A protein surface that mixes acidic side chains with exposed hydrophobic ones sets a binder two jobs: cover the greasy patches, and give the neighbouring charges either a partner or access to water. The site here, a largely helical face of the bacterial low molecular weight protein-tyrosine-phosphatase YwlE, is such a surface.

The target sequence is: MNFLFICSKNQWRSPTAERIFGSHIGIHTRSAGTSRNARHSVNHADIEWADLIFVMEHKHKKHLAQYFGNLLSTKTVIVLDISDDYGYMDDELIEILTLSVSPYLPSLEPTT

The binder is a nanobody, starting from: QVQLVESGGGLVQAGGSLRLSCAASGFTFSKYPMAWYRQAPGKQRELVAAIGNGGFTRYADFVKGRFTISRGNAKNTVYLQMNSLSVEDTAVYYCATLMLSDDFYLTKYWGQGTQVTVSS

Modelled complex:
């Protein structure tokens, strides 16, 4: 499954999500930003590639709908409600992402 | 060995309240996030509420302010106060902790679950 993570500048929140879930079996990750100044600005190919789109804030969903409307209408967009208060790989950010995204990941059973 | 034991479930009429508890052992409770998930028959398990080791909380949209997660680190216990229950809340409720390895492998640990049944 292909997960696309979206924030504004693609510097902190979405690259953290890309890294921590990119190692999960059966999951492929990308990250992008909605800003023209983002490290990687989201494009049509990213939206087409994604099976699930995770946006950090409601404004990111609104942006995607405005610029990719028809293509986005066939995609599931999940709003994580994660504010721009975290640096890359911040421990609290990792916990919030793990808790919020884990329902969409295949389960790993604990070892006994 | 991680063990999570839920309690406090039962039968309640719509509009009623329940308080779920989860006793945790076998790991350093205060260092890990805790969560409540639920699963109705034929549906996927879904997040209800989560609480971080720093005290942040998150709730699923369907909670709509009706539930409150809390934790007592001295008692190694996580709680879910559920108010204004409706038939849609009928499910098995699971206490969970999620451990992310240094290599970013996620392991989910679950309790046995406690049944919540809301009658109209």
């Amino acid at each position: 499954m292909n997960f696309l993570f979206i924030c504004s500048k693609n510097q902190w929140r979405s690259p953290t999500a890309e890294r921590i879930f990119g190692s999960h079996i059966g999951i492929h990750t990308r990250s992008a930003g909605t800003s023209r100044n983002a490290r990687h600005s989201v494009n049509h190919a990213d939206i087409e590639w994604a099976d699930l789109i995770f946006v950090m804030e409601h404004k990111h969903k609104k942006h995607l709908a405005q610029y990719f409307g028809n293509l986005l209408s066939t995609k599931t967009v999940i709003v994580l409600d994660i504010s721009d208060d975290y640096g890359y790989m911040d421990d609290e950010l990792i916990e919030i992402l793990t808790l919020s995204v884990s329902p969409y990941l295949p389960s790993l059973e604990p070892t006994t | 060995q991680v063990q999570l034991v839920e309690s406090g479930g039962g039968l309640v009429q719509a509009g009623g309240s329940l308080r779920l508890s989860c006793a945790a052992s076998g790991f350093t409770f205060s260092k890990y996030p805790m969560a409540w998930y639920r699963q109705a028959p034929g549906k996927q398990r879904e997040l209800v509420a989560a609480i971080g080791n720093g005290g942040f909380t998150r709730y699923a949209d369907f909670v709509k302010g009706r539930f409150t997660i809390s934790r007592g680190n001295a008692k190694n216990t996580v709680y879910l106060q559920m108010n204004s229950l409706s038939v849609e809340d009928t499910a098995v409720y699971y206490c969970a902790t999620l451990m992310l390895s240094d290599d970013f492998y996620l392991t989910k640990y679950w309790g046995q679950g406690t049944q919540v049944t809301v009658s109209s």

Every effect on binding described here comes from a computed interface score rather than an experiment, and the structures are predictions too. Residues are numbered sequentially along each chain, without an antibody numbering scheme. Each round changes the binder and compares it with the baseline, the best design so far.

Round 1 puts tyrosines into CDR1 and CDR2 with P33Y and A50Y, and the result is far inferior by the score. In the baseline, binder P33 rests against target E95 and L99, and binder A50 also meets that leucine. The variant cannot be placed reliably on the target. Crowding by the large rings is plausible, but neither change can be blamed alone.

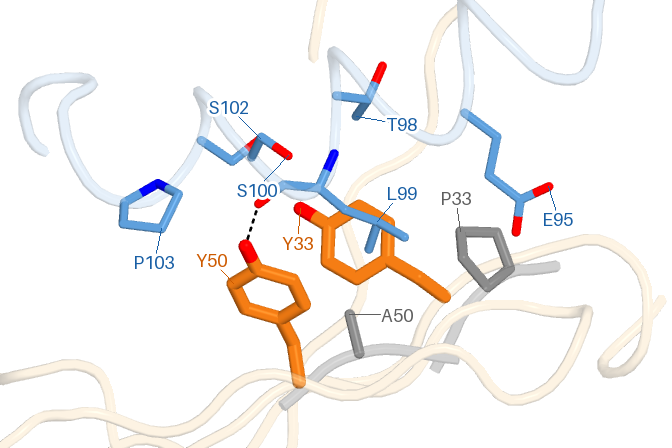
P33Y and A50Y near target E95 and L99, with old side chains gray, new ones orange and target residues blue. Throughout, dashed lines are the polar contacts of just the one model drawn; the text goes by what most predictions agree on, which may be fewer bonds.

Round 2 pairs F56S in CDR2 with L106Y in CDR3, which is expected to hurt. Binder F56 covers target E92, E95, I96 and L99, while binder L106 lies against target T98 and S102. Again the model gives no trustworthy arrangement, so lost aromatic coverage is only a possible explanation.

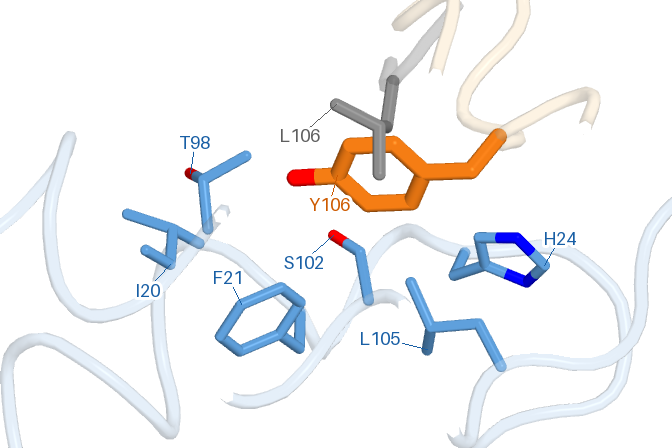
L106Y beside target F21, T98, S102 and L105.

In round 3, G52L in CDR2 and K108E in CDR3 give a design that is superior by the score. The glycine only grazes target E95, whereas leucine reaches target E92, E95 and I96, probably filling empty space. The lysine's hydrogen bond to the backbone of target S102 gives way to one between glutamate and that serine. Some contacts fade, including binder R58's bond to target S100, while the binder's framework Q44 meets target Y104. Both changes enter the baseline.

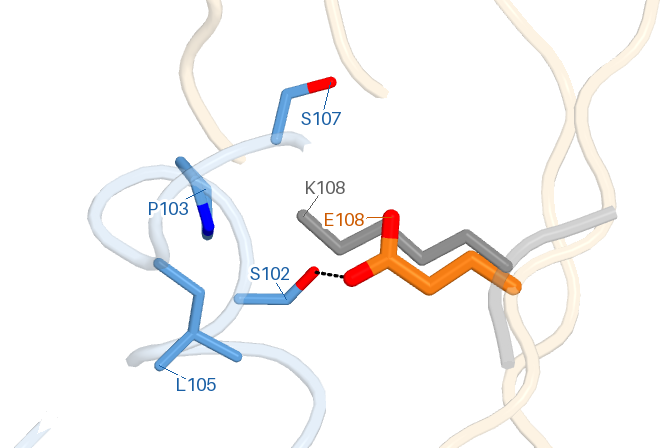
K108E with target S102, P103 and L105.

Round 4 makes a single change, F56R, and it is expected to help. In this baseline the phenylalanine touches only target E92. Arginine keeps that contact and adds a salt bridge, so the gain likely comes from giving the acid a complementary charge. R56 is carried forward.

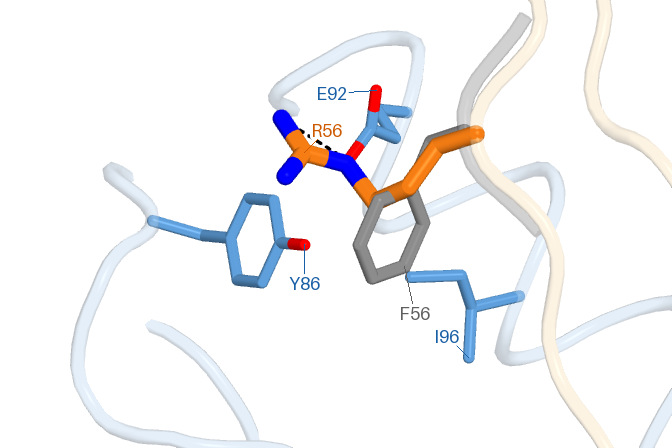
F56R with target Y86, E92 and I96.

Round 5 combines N53S in CDR2 with F104M in CDR3, and the pair is superior by the score. Serine preserves a backbone hydrogen bond to target E95 and adds one from its hydroxyl. Methionine stays against target R19 and M89 but leaves target I20, which binder L100 now covers. Either change could account for the gain, and both join the baseline.

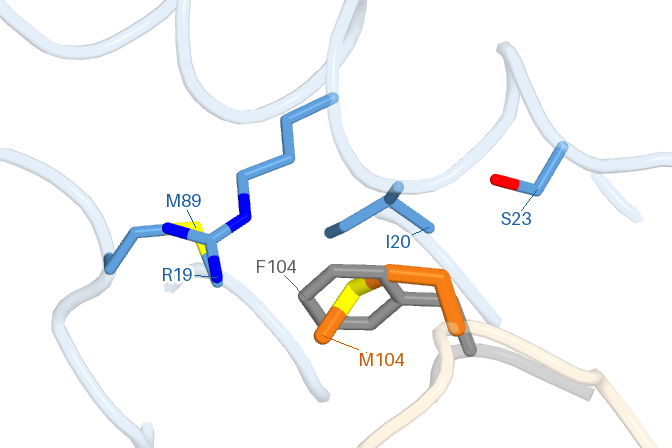
F104M among target R19, I20, S23 and M89.

R58P in CDR2 and D103E in CDR3, tried in round 6, are together expected to hurt. Binder R58 donates hydrogen bonds to the backbone of target L80 and D81. Proline cannot, and keeps only the contact with target I96. Binder position 103 loses its faint touch on target S23, and the whole nanobody shifts. Losing the arginine's hold on the target loop seems the likelier cause.

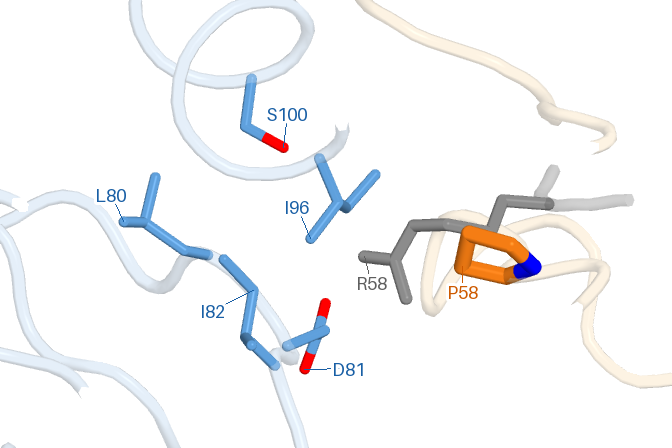
R58P near target L80, D81 and I96.

Round 7 alters CDR2 with L52T and R56P, a combination inferior by the score. Both new residues still touch target E92, but the shorter threonine no longer reaches target I96, and proline forms no salt bridge. Hydrophobic coverage and charge pairing disappear together, so their costs cannot be separated.

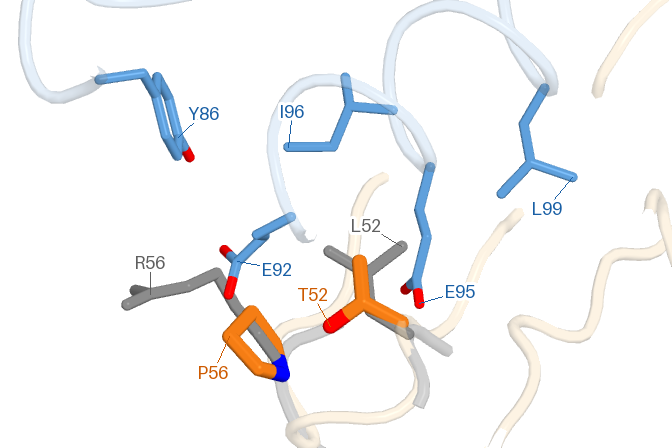
L52T and R56P facing target E92, E95 and I96.

Round 8 brings L98V and L106F into CDR3, and this is expected to hurt. Both original leucines touch target T98. Valine retains only target L99, while phenylalanine turns to target F21, H24 and L105. Binder L100 also loses target I20. The ring's new contacts apparently fail to repay what is uncovered.

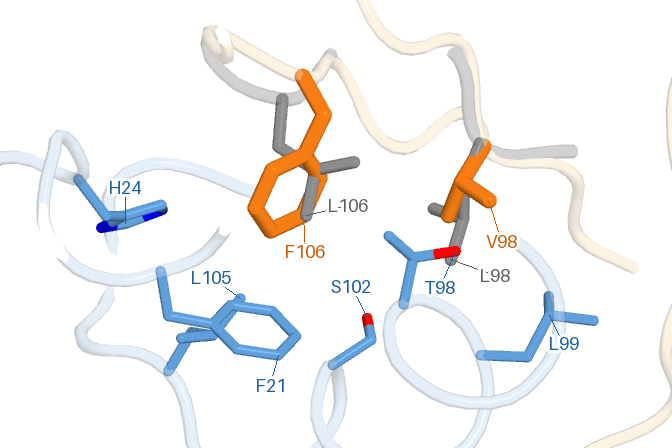
L98V and L106F with target F21, H24, T98 and L99.

With S53G and M104R, round 9 is far inferior by the score. Glycine keeps the backbone bond to target E95 but has no hydroxyl to offer. Arginine finds no stable partner where methionine lay against target R19 and M89, perhaps because that R19 repels another positive charge. Binder P33 also slips off target L99.

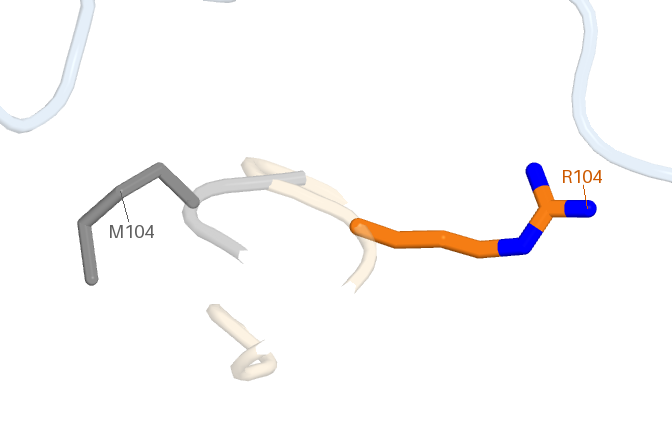
M104R, with the old binder laid onto the new pose and no target residue near enough to draw.

Round 10 tries R58D with the CDR3 change L100W, and the pair is expected to hurt. Tryptophan keeps the leucine's contact with target I20, spreads onto target F21 and hydrogen bonds to target T98. Aspartate, however, loses the backbone bonds to target L80 and D81 and brings negative charge toward an acidic loop. As in round 6, removing binder R58 may be the problem, which leaves the tryptophan's own value open.

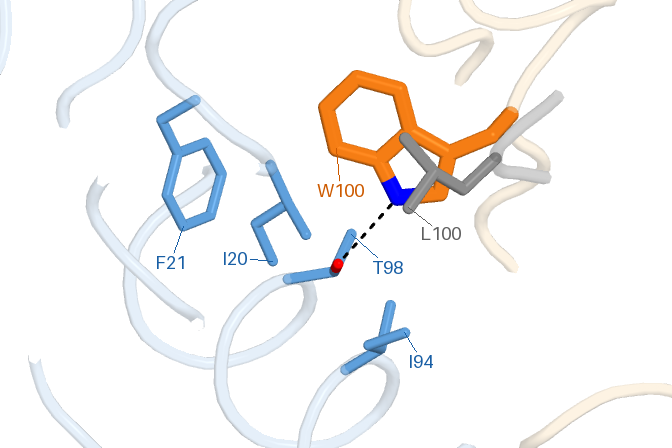
L100W among target I20, F21, I94 and T98.

Round 11 tests L98N alone, and the score is essentially unchanged. Leucine touches target T98 and L99. Asparagine gives up the latter but hydrogen bonds to the threonine's side chain and backbone, while binder A35 picks up target L99. The trade looks even, and the baseline keeps its leucine.

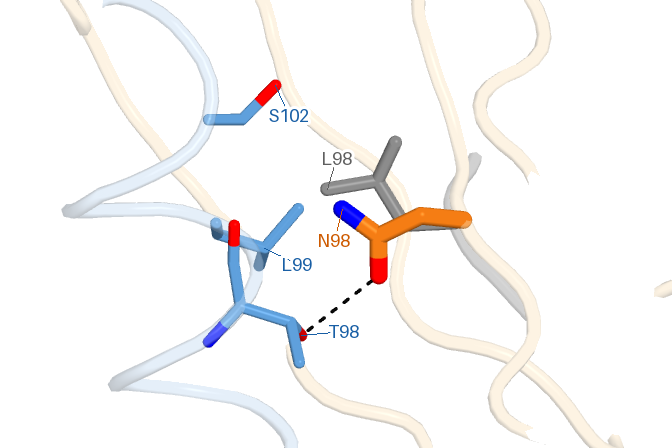
L98N beside target T98, L99 and S102.

P33N, in round 12, is expected to make little difference. Asparagine maintains the proline's contact with target L99 and drops the one with target E95, which suggests that the lost contact contributes little. Proline stays in the baseline.

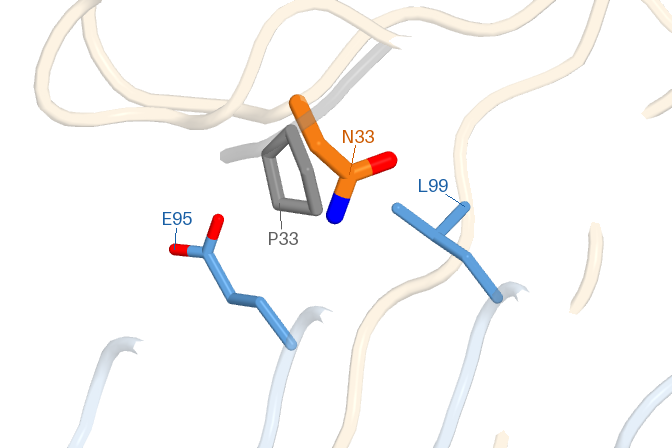
P33N with target E95 and L99.

Round 13 repeats L98N alongside M104Q, and the design is inferior by the score. Asparagine again bonds to the backbone of target T98. At binder position 104, contacts with target R19 and M89 give way to a backbone hydrogen bond to target S23. Since L98N alone is neutral, the glutamine is the probable cause, being a polar substitute for a hydrophobic side chain.

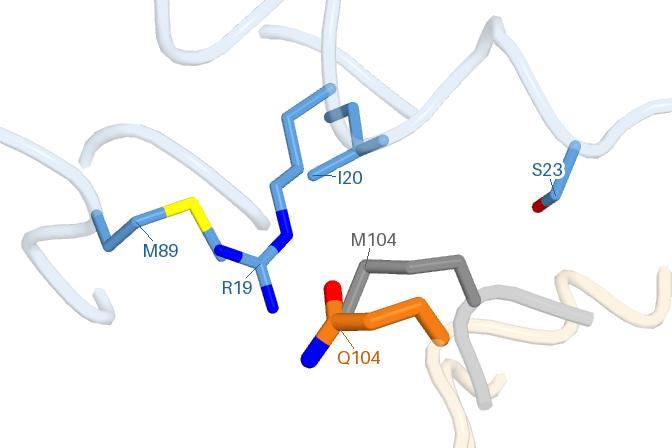
M104Q near target R19, S23 and M89.

In round 14, M104E on its own is expected to hurt. Glutamate stays against target R19, forms a salt bridge with it and gains a backbone bond to target S23, yet loses target M89. An exposed salt bridge competes with water, and here it seems to be worth less than the methionine's nonpolar contact.

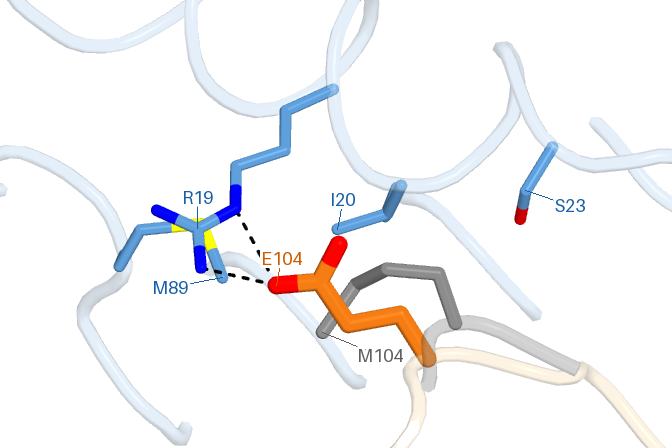
M104E near target R19, S23 and M89.

Round 15 makes the change L106S, which is inferior by the score. Leucine sits against target T98, which serine scarcely reaches. Nearby, binder L100 moves from target I20 to I94, and binder P33 loses target L99. The leucine may therefore both cover the helix and hold other contacts in place.

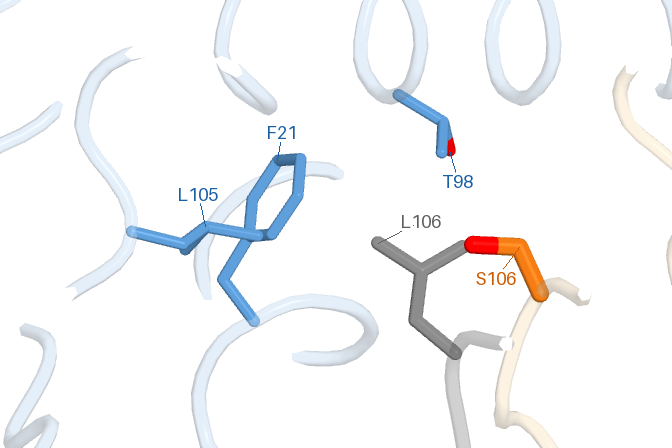
L106S with target F21, T98 and L105.

Round 16 couples S53T with E108Y and is expected to hurt. Threonine reproduces the serine's bonds to target E95. Tyrosine gives up the glutamate's hydrogen bond to target S102, instead lying against target S102 and L105 and making backbone-mediated bonds with target T98 and T111. Binder L100 loses target I20, but given the gains, the contacts do not clearly explain the outcome.

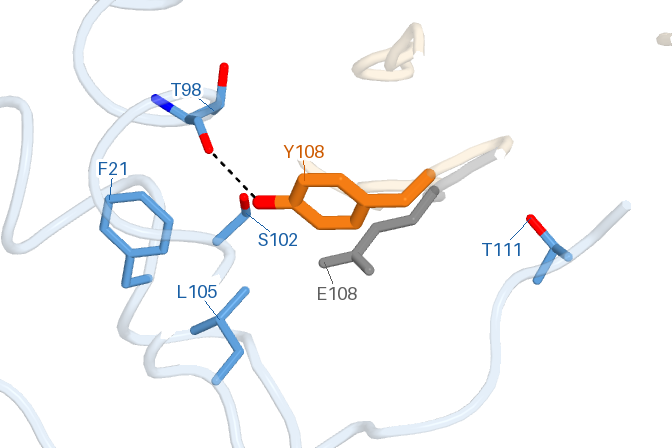
E108Y among target T98, S102, L105 and T111.

P33L and R56S make round 17 inferior by the score. Leucine keeps the proline's partners and adds a backbone bond to target E95, while serine replaces the salt bridge to target E92 with a hydrogen bond. The binder's framework Y37 and Q44 also lose their bonds to the backbone of target L99 and P103. Either the missing charge or the disturbed framework could be responsible.

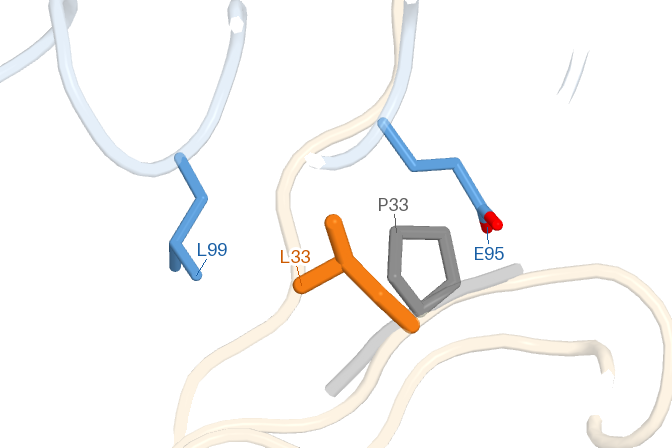
P33L against target E95 and L99.

The best design overall is the baseline from round 5, carrying G52L, N53S, F56R, F104M and K108E. It is far superior to the start by the score, and its interface is predicted with confidence.

Its sequence is: QVQLVESGGGLVQAGGSLRLSCAASGFTFSKYPMAWYRQAPGKQRELVAAILSGGRTRYADFVKGRFTISRGNAKNTVYLQMNSLSVEDTAVYYCATLMLSDDMYLTEYWGQGTQVTVSS

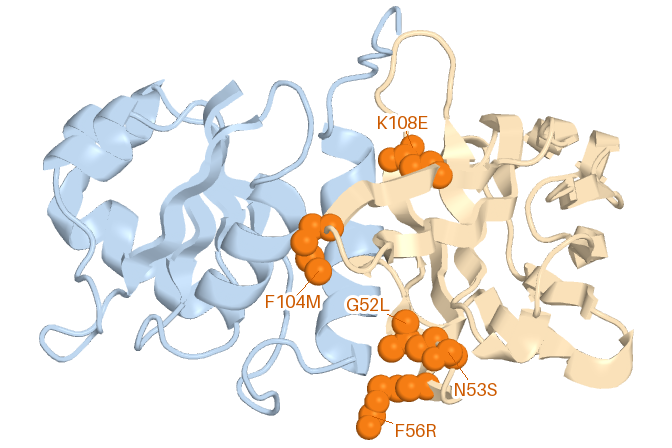
The final complex, with the target pale blue, the binder pale orange and side chains that differ from the start as orange spheres.

The predictions favor a binder that follows the target helix from E92 to Y104 and matches its mixed chemistry. In CDR2, that means arginine at 56 to pair with target E92, the one gain traced to a single change. Paired changes also point to leucine at 52 over target I96, a small hydroxyl at 53 for target E95, and arginine at 58 for the backbone of target L80 and D81. Further along, the binder's Y37 and Q44 bond to the target backbone, and its E108 bonds to target S102.

In CDR3, the predictions favor medium-sized hydrophobic side chains: methionine at 104 against target R19 and M89, and leucine at 106 against target T98, with binder L100 covering target I20. Binder positions 33 and 98 each tolerate asparagine. The choices to avoid are tyrosines at both 33 and 50, a polar or charged residue at 104, serine at 106 and, on the evidence of paired changes, an aromatic ring at 106 or the loss of either CDR2 arginine.